A binder for this site on a globin from Myxococcia has to cover exposed methionine, proline and tryptophan side chains while accommodating the polar and charged groups among them, on a surface made of both helices and loops. The binder here is a nanobody. None of its variants has been made or assayed, and all structures and binding effects are computed predictions.

Target sequence: MNDPTPPESPYLRLGKEEGIRRLVELFYQYMSELPEAATIRNMHAEDISPMEDKLTVFLTGWMGGPERYRERFGRVIIPAAHEPYPIGSAERDQWLLCMRHALDAVEAEPDLIEMLMPAFTQMAEMCRTIDD

Starting nanobody: EVQLVESGGGLVQPGGSLTLSCAASGSIFSLNIMAWYRQAPGKKRELVAGIFSRDYKKYMDSVKGRFTISRDNAKNSVYLQMNSLRAEDTAVYYCTANAMTEERGYPALYWGQGTLVTVSS

Predicted complex (target, then binder):
Amino acid sequence: MNDPTPPESPYLRLGKEEGIRRLVELFYQYMSELPEAATIRNMHAEDISPMEDKLTVFLTGWMGGPERYRERFGRVIIPAAHEPYPIGSAERDQWLLCMRHALDAVEAEPDLIEMLMPAFTQMAEMCRTIDD
Amino acid sequence: EVQLVESGGGLVQPGGSLTLSCAASGSIFSLNIMAWYRQAPGKKRELVAGIFSRDYKKYMDSVKGRFTISRDNAKNSVYLQMNSLRAEDTAVYYCTANAMTEERGYPALYWGQGTLVTVSS
């Protein structure tokens, strides 16, 4: 009869790299527009485009798609790359708020959001540089 | 999926030492991050220490110099060596792993059941 189908990865469920790029564009749009995210937005360079590309490629691999980050950007330890910036719990929460809004805007299913948000939260916590 | 089993908690006097251990079992394809969180009564759960790779470890400020995180990839295990323990270290300590299983092609976050550490005279 039917073979068991493995669960679809978040990469596939979000529409592959093209869909993840749209998610990332919305994420940075919310970062620019939401007053609750002003602190983290002010830490970013005026030109967001390089960060959009880096995050898109990172999330593509992290969500079960092709892993091209090392090939394109080299070996980077994501939490270590944040050491120069003053990142506390407010900045972590603002990042997560923007990602939640972006997931809602692409109409991600609730079970997918429930799966992704805890993993995003742990990574964001590893990126904190300030105990508060 | 993945099970995390903590051990090594207990009652210890201030200034004492404990080693927490956590073993991950299941159909694990890879382990990305292993970490220890703690939760004291009435407080939020907080990251104590995390290990991204053998080259990158993160500690909360209050435990730096006293706690050491390490991992043994052959045993899929993470350890927290806790020295110079203080009363404020009293909490339930939780092991976590951001792990990819053979059934999943992407990482998910897993939690252990917790182990109690009590630092008291």

Numbering runs sequentially along each chain and follows no antibody scheme. In the starting model, Ile33 of CDR1 rests on target Gln122, Met123 and Met126. In CDR2, Phe52 and Tyr56 cover target Ile77 and Pro79, while Lys58 lies against target Met126. CDR3 places Tyr106 by target Pro10, Pro107 on target Trp62 and Leu109 on target Pro118. Each mutant is compared with the parent sequence, the best design up to that point.

Tyr106→Val is predicted to be neutral. The tyrosine contacts target Ser9, Pro10, Met63 and Met115, whereas valine reaches only Pro10 and Met115. New hydrogen bonds from binder Asn98 to target Ala119 and Gln122 may offset the smaller footprint. The parent sequence keeps tyrosine.

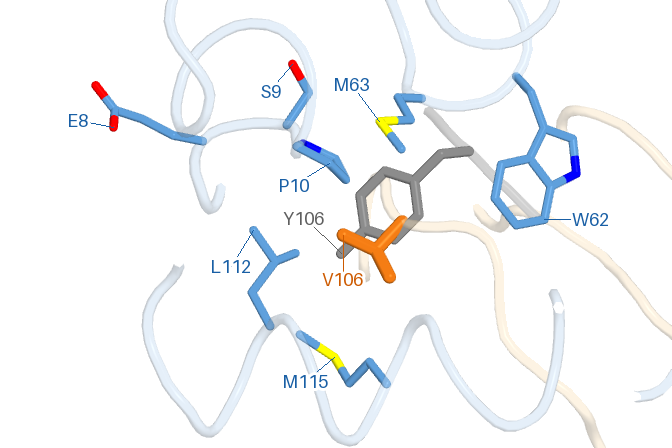
Tyr106→Val near target Pro10, Met63 and Met115, with the old side chain gray, the new one orange and target residues blue. These views use one predicted model apiece and draw its polar contacts as dashes; the discussion ignores those that don't recur across predictions.

With Lys58→Glu, predicted affinity falls sharply. Lysine lies along target Met126 and hydrogen-bonds to the backbone of target Arg128, but the mutant cannot be placed reliably on the target. Glutamate is shorter and cannot donate such a bond, which may contribute. The change is dropped.

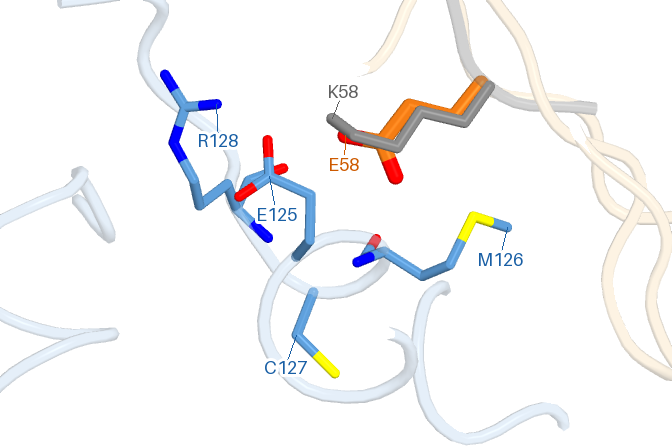
Lys58→Glu, laid onto the parent's pose, beside target Glu125, Met126 and Arg128.

Pro107→Tyr scores far above the parent sequence and is carried forward. Both residues contact target Trp62, but tyrosine adds a backbone-to-backbone hydrogen bond with it, plausibly because it has the amide hydrogen that proline lacks. Elsewhere, binder Asn98 gains a hydrogen bond to Trp62, and binder Lys58 a salt bridge with target Glu83.

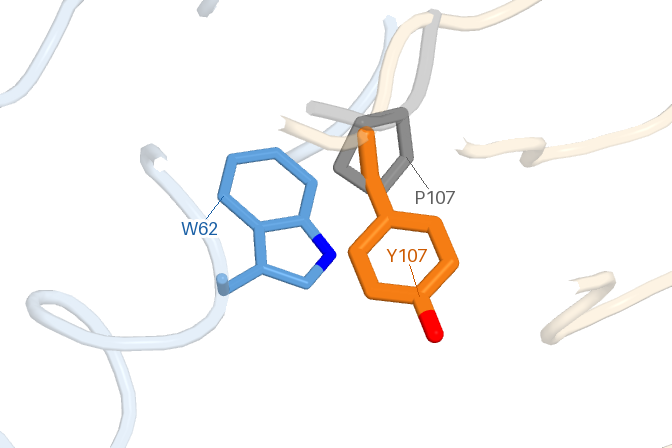
Pro107→Tyr beside target Trp62.

Tyr106→Trp leaves predicted binding essentially unchanged and is not adopted. The larger ring extends to target Pro7 and Glu8 but gives up Met115, and binder Asn98 loses its hydrogen bond to target Trp62. The gains and losses appear to cancel.

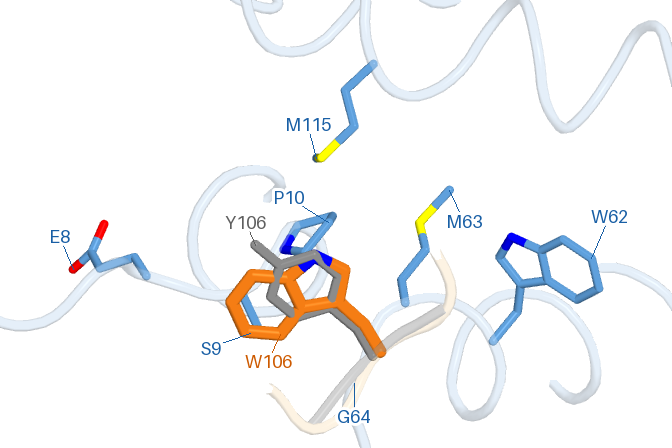
Tyr106→Trp among target Glu8, Ser9, Pro10, Met63 and Met115.

The combination of Ser30→Arg, Arg54→Asp and Tyr106→Trp is also predicted to be neutral, so the parent sequence stands. Arg30 forms a salt bridge with target Glu67 where serine had no stable partner, Trp106 behaves as before, and neither residue at position 54 makes a lasting contact. Possibly balancing the gains, binder Lys58 and Asn98 lose their respective links to target Glu83 and Trp62.

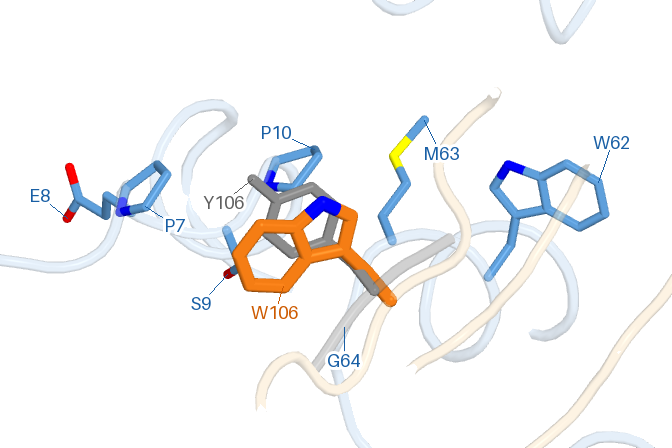
Tyr106→Trp in the triple mutant, near target Pro7, Glu8, Pro10 and Met63.

Phe52→Val is predicted to be beneficial and enters the parent sequence. Valine touches the same target residues as phenylalanine, Ile77 and Pro79, so the contacts do not explain the gain. A compact, branched side chain may simply fit this nonpolar patch more easily.

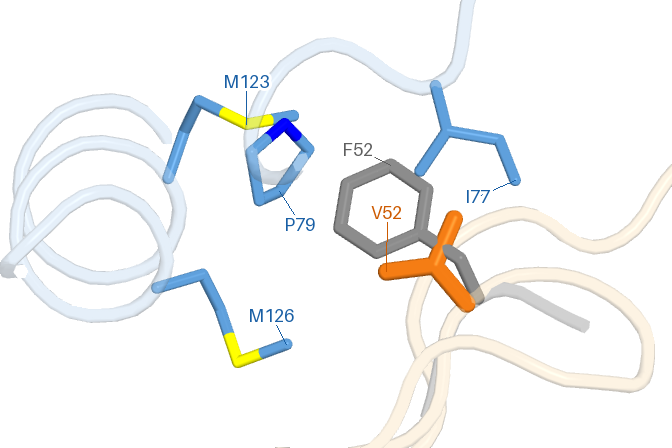
Phe52→Val with target Ile77, Pro79, Met123 and Met126.

The mutant carrying Ile33→Leu, Lys58→Glu and Gly105→Asn is a far poorer predicted binder and is discarded. Leu33 loses target Met123, Glu58 still meets target Met126, and Asn105 only grazes the surface. The nanobody shifts, gaining contacts with target Gln122 but lifting its Val52 off target Ile77 and Pro79 and its Tyr56 off Ile77. Glu58 is a suspect given its earlier effect alone, even though it removes a positive charge near target Arg128, but the other changes may share the blame.

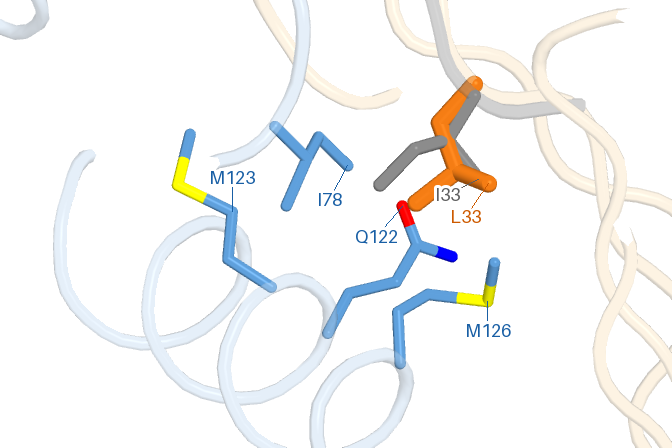
Ile33→Leu beside target Gln122, Met123 and Met126.

Ala108→Glu scores about level with the parent sequence and is not kept. Unlike alanine, glutamate reaches target Met115, and binder Leu109 picks up target Ala119. The cost of holding a carboxylate beside a nonpolar side chain may cancel the added packing.

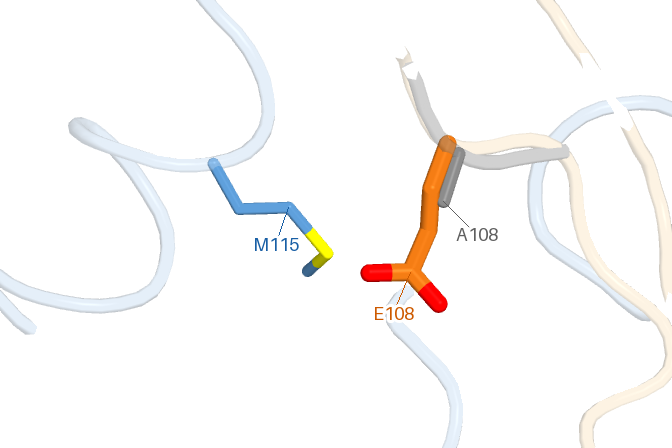
Ala108→Glu next to target Met115.

Met100→Glu reduces predicted binding. Methionine only brushes target Gly61, whereas glutamate brings its negative charge close to target Glu67. Repulsion is the likely cause, and a new contact between binder Leu109 and target Ala119 does not make up for it. Methionine stays.

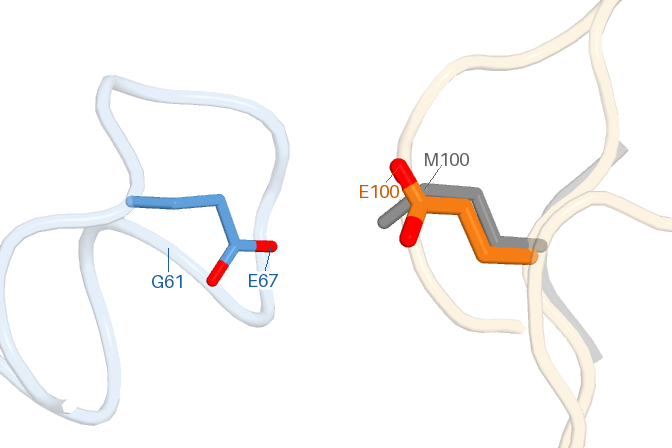
Met100→Glu with target Gly61 and Glu67.

Ile51→Phe is predicted to be deleterious and is rejected. Either side chain makes only marginal contact with target Met126, so the effect is probably indirect, with the bulkier ring disturbing its neighbours. Binder Leu47 and Val52 gain contact with Met126, but binder Tyr37 loses a hydrogen bond that it makes to target Gln122 in the parent.

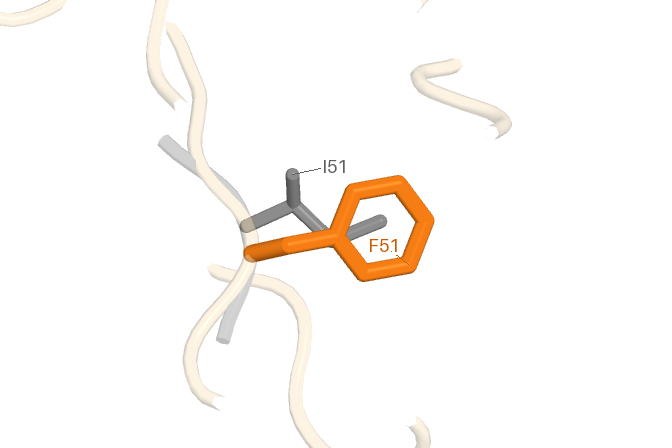
Ile51→Phe, with no target residue near enough to be drawn.

When Gly50→Ala, Tyr56→Trp and Gly105→Leu are combined, predicted affinity falls steeply, and none is retained. Ala50 and Trp56 both come to rest on target Met126, and Trp56 preserves the hydrogen bond to target Glu83. Leu105, like glycine, hardly engages target Gly64. Despite other added contacts, binder Val52 loses target Pro79. Crowding around Met126 is a possible reason, although no single change can be held responsible.

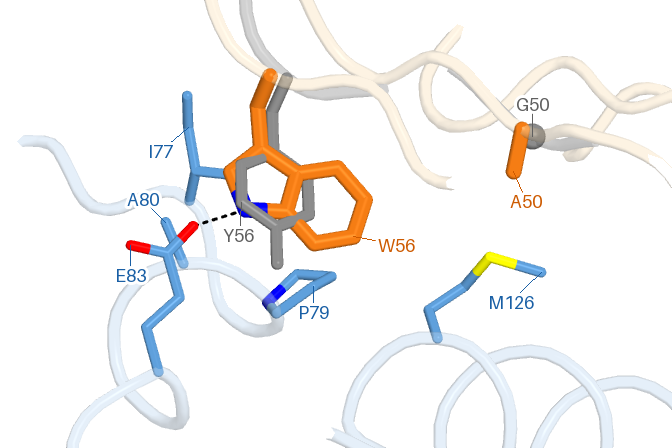
Tyr56→Trp and Gly50→Ala near target Ile77, Pro79, Glu83 and Met126.

Together, Asn32→Pro, Gly50→Glu and Glu103→Thr score far below the parent sequence and are set aside. In the parent, Asn32 and Gly50 lie at the edge of contact with target Met123 and Met126, respectively, and Glu103 has no steady partner. The mutant yields no dependable pose, so any explanation is tentative. Proline could distort CDR1, or glutamate could force bulk and charge into a tight space.

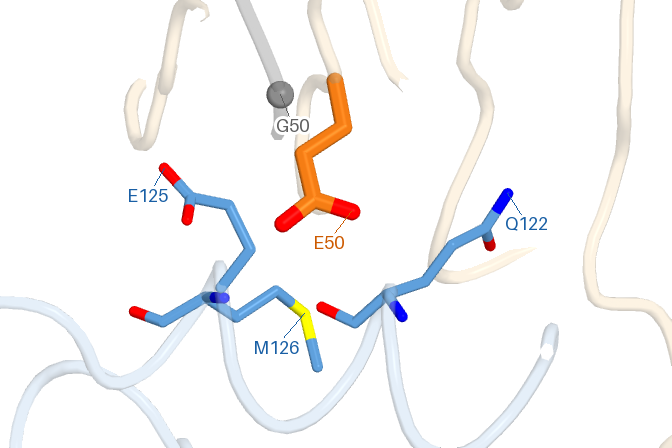
Gly50→Glu with target Gln122, Glu125 and Met126.

With Lys58→Arg, Tyr107→Pro and Leu109→Val, predicted binding is greatly reduced, and the parent sequence is unaltered. Arg58 gains a salt bridge with target Asp131 and a hydrogen bond to the backbone of target Arg128, though it remains near that residue's positive charge. Val109 trades target Pro118 for Ala119 and Gln122. Binder Tyr37 loses its bond to Gln122, and binder Val52 leaves target Pro79. Pro107 also forfeits the backbone bond to target Trp62, a likely contributor because it undoes an earlier large gain.

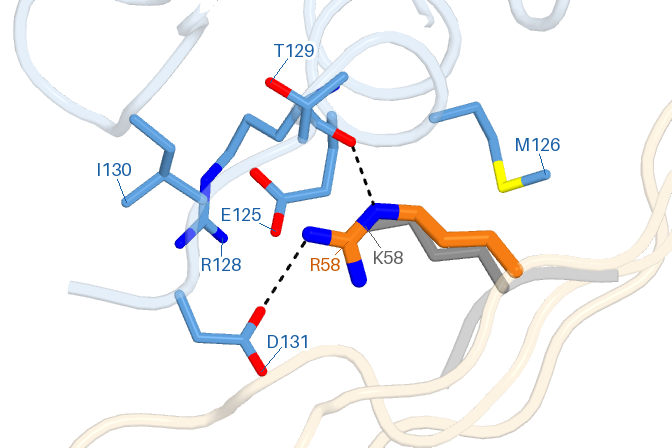
Lys58→Arg beside target Met126, Arg128 and Asp131.

Combining Ser30→Arg, Gly105→Gln and Tyr106→Trp improves predicted binding, and this mutant becomes the parent sequence. Arg30 again pairs with target Glu67, and Trp106 now reaches target Pro7 and Glu8 without surrendering Met115. Gln105, like glycine, only skims target Gly64. The earlier neutral mutant with Arg30 and Trp106 differed in having Phe52, Asp54 and Gly105, so context may matter, and the gain cannot be assigned to one change.

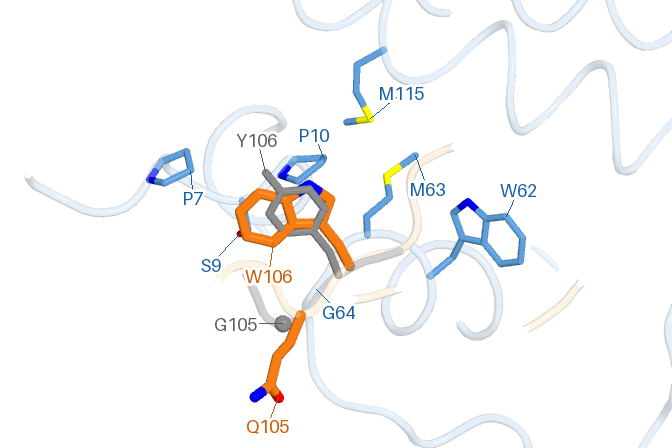
Tyr106→Trp and Gly105→Gln near target Pro7, Pro10, Met63, Gly64 and Met115.

Tyr107→Trp is predicted to be neutral, and tyrosine is kept. Both residues lie against target Trp62 and make the same backbone hydrogen bond, consistent with that bond mattering more than ring size.

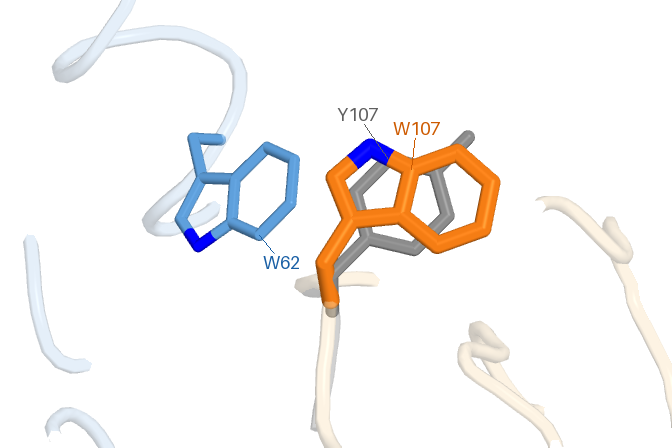
Tyr107→Trp beside target Trp62.

The best design overall carries Ser30→Arg, Phe52→Val, Gly105→Gln, Tyr106→Trp and Pro107→Tyr. It is a far better predicted binder than the starting nanobody, and its interface is modelled with confidence.

Final sequence: EVQLVESGGGLVQPGGSLTLSCAASGSIFRLNIMAWYRQAPGKKRELVAGIVSRDYKKYMDSVKGRFTISRDNAKNSVYLQMNSLRAEDTAVYYCTANAMTEERQWYALYWGQGTLVTVSS

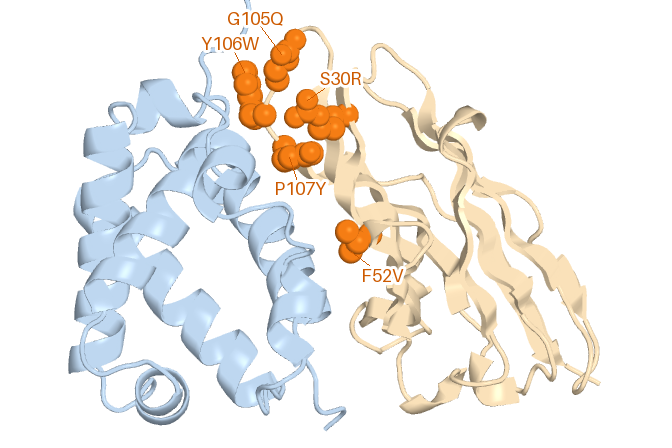
The final complex, with the target pale blue, the binder pale orange and side chains that differ from the start as orange spheres.

Against this target, the predictions favor a CDR3 with an aromatic residue at position 107, tyrosine or tryptophan, whose backbone can hydrogen-bond to target Trp62. Binder position 106 accepts valine, tyrosine or tryptophan over target Pro10 and Met115. Tryptophan covers the most surface, but comes out ahead only in the mutant that also has Gln105 and Arg30, the latter paired with target Glu67. In CDR2, the predictions favor compact Val52 on target Ile77 and Pro79, and the best design retains Tyr56 bonded to target Glu83 and Lys58 along target Met126 and the Arg128 backbone. Binder Ile33 and Leu109 supply nonpolar packing around target Gln122, while binder Tyr37 and Thr96 hydrogen-bond to it.

The predictions disfavor proline at binder position 107, glutamate at 58 or 100, and phenylalanine at 51. Replacing binder Gly50 is also suspect, though it occurs only alongside other changes. Added contacts alone are a weak guide, since several mutants that gain them while loosening the hold on target Pro79 or Gln122 are poorer predicted binders.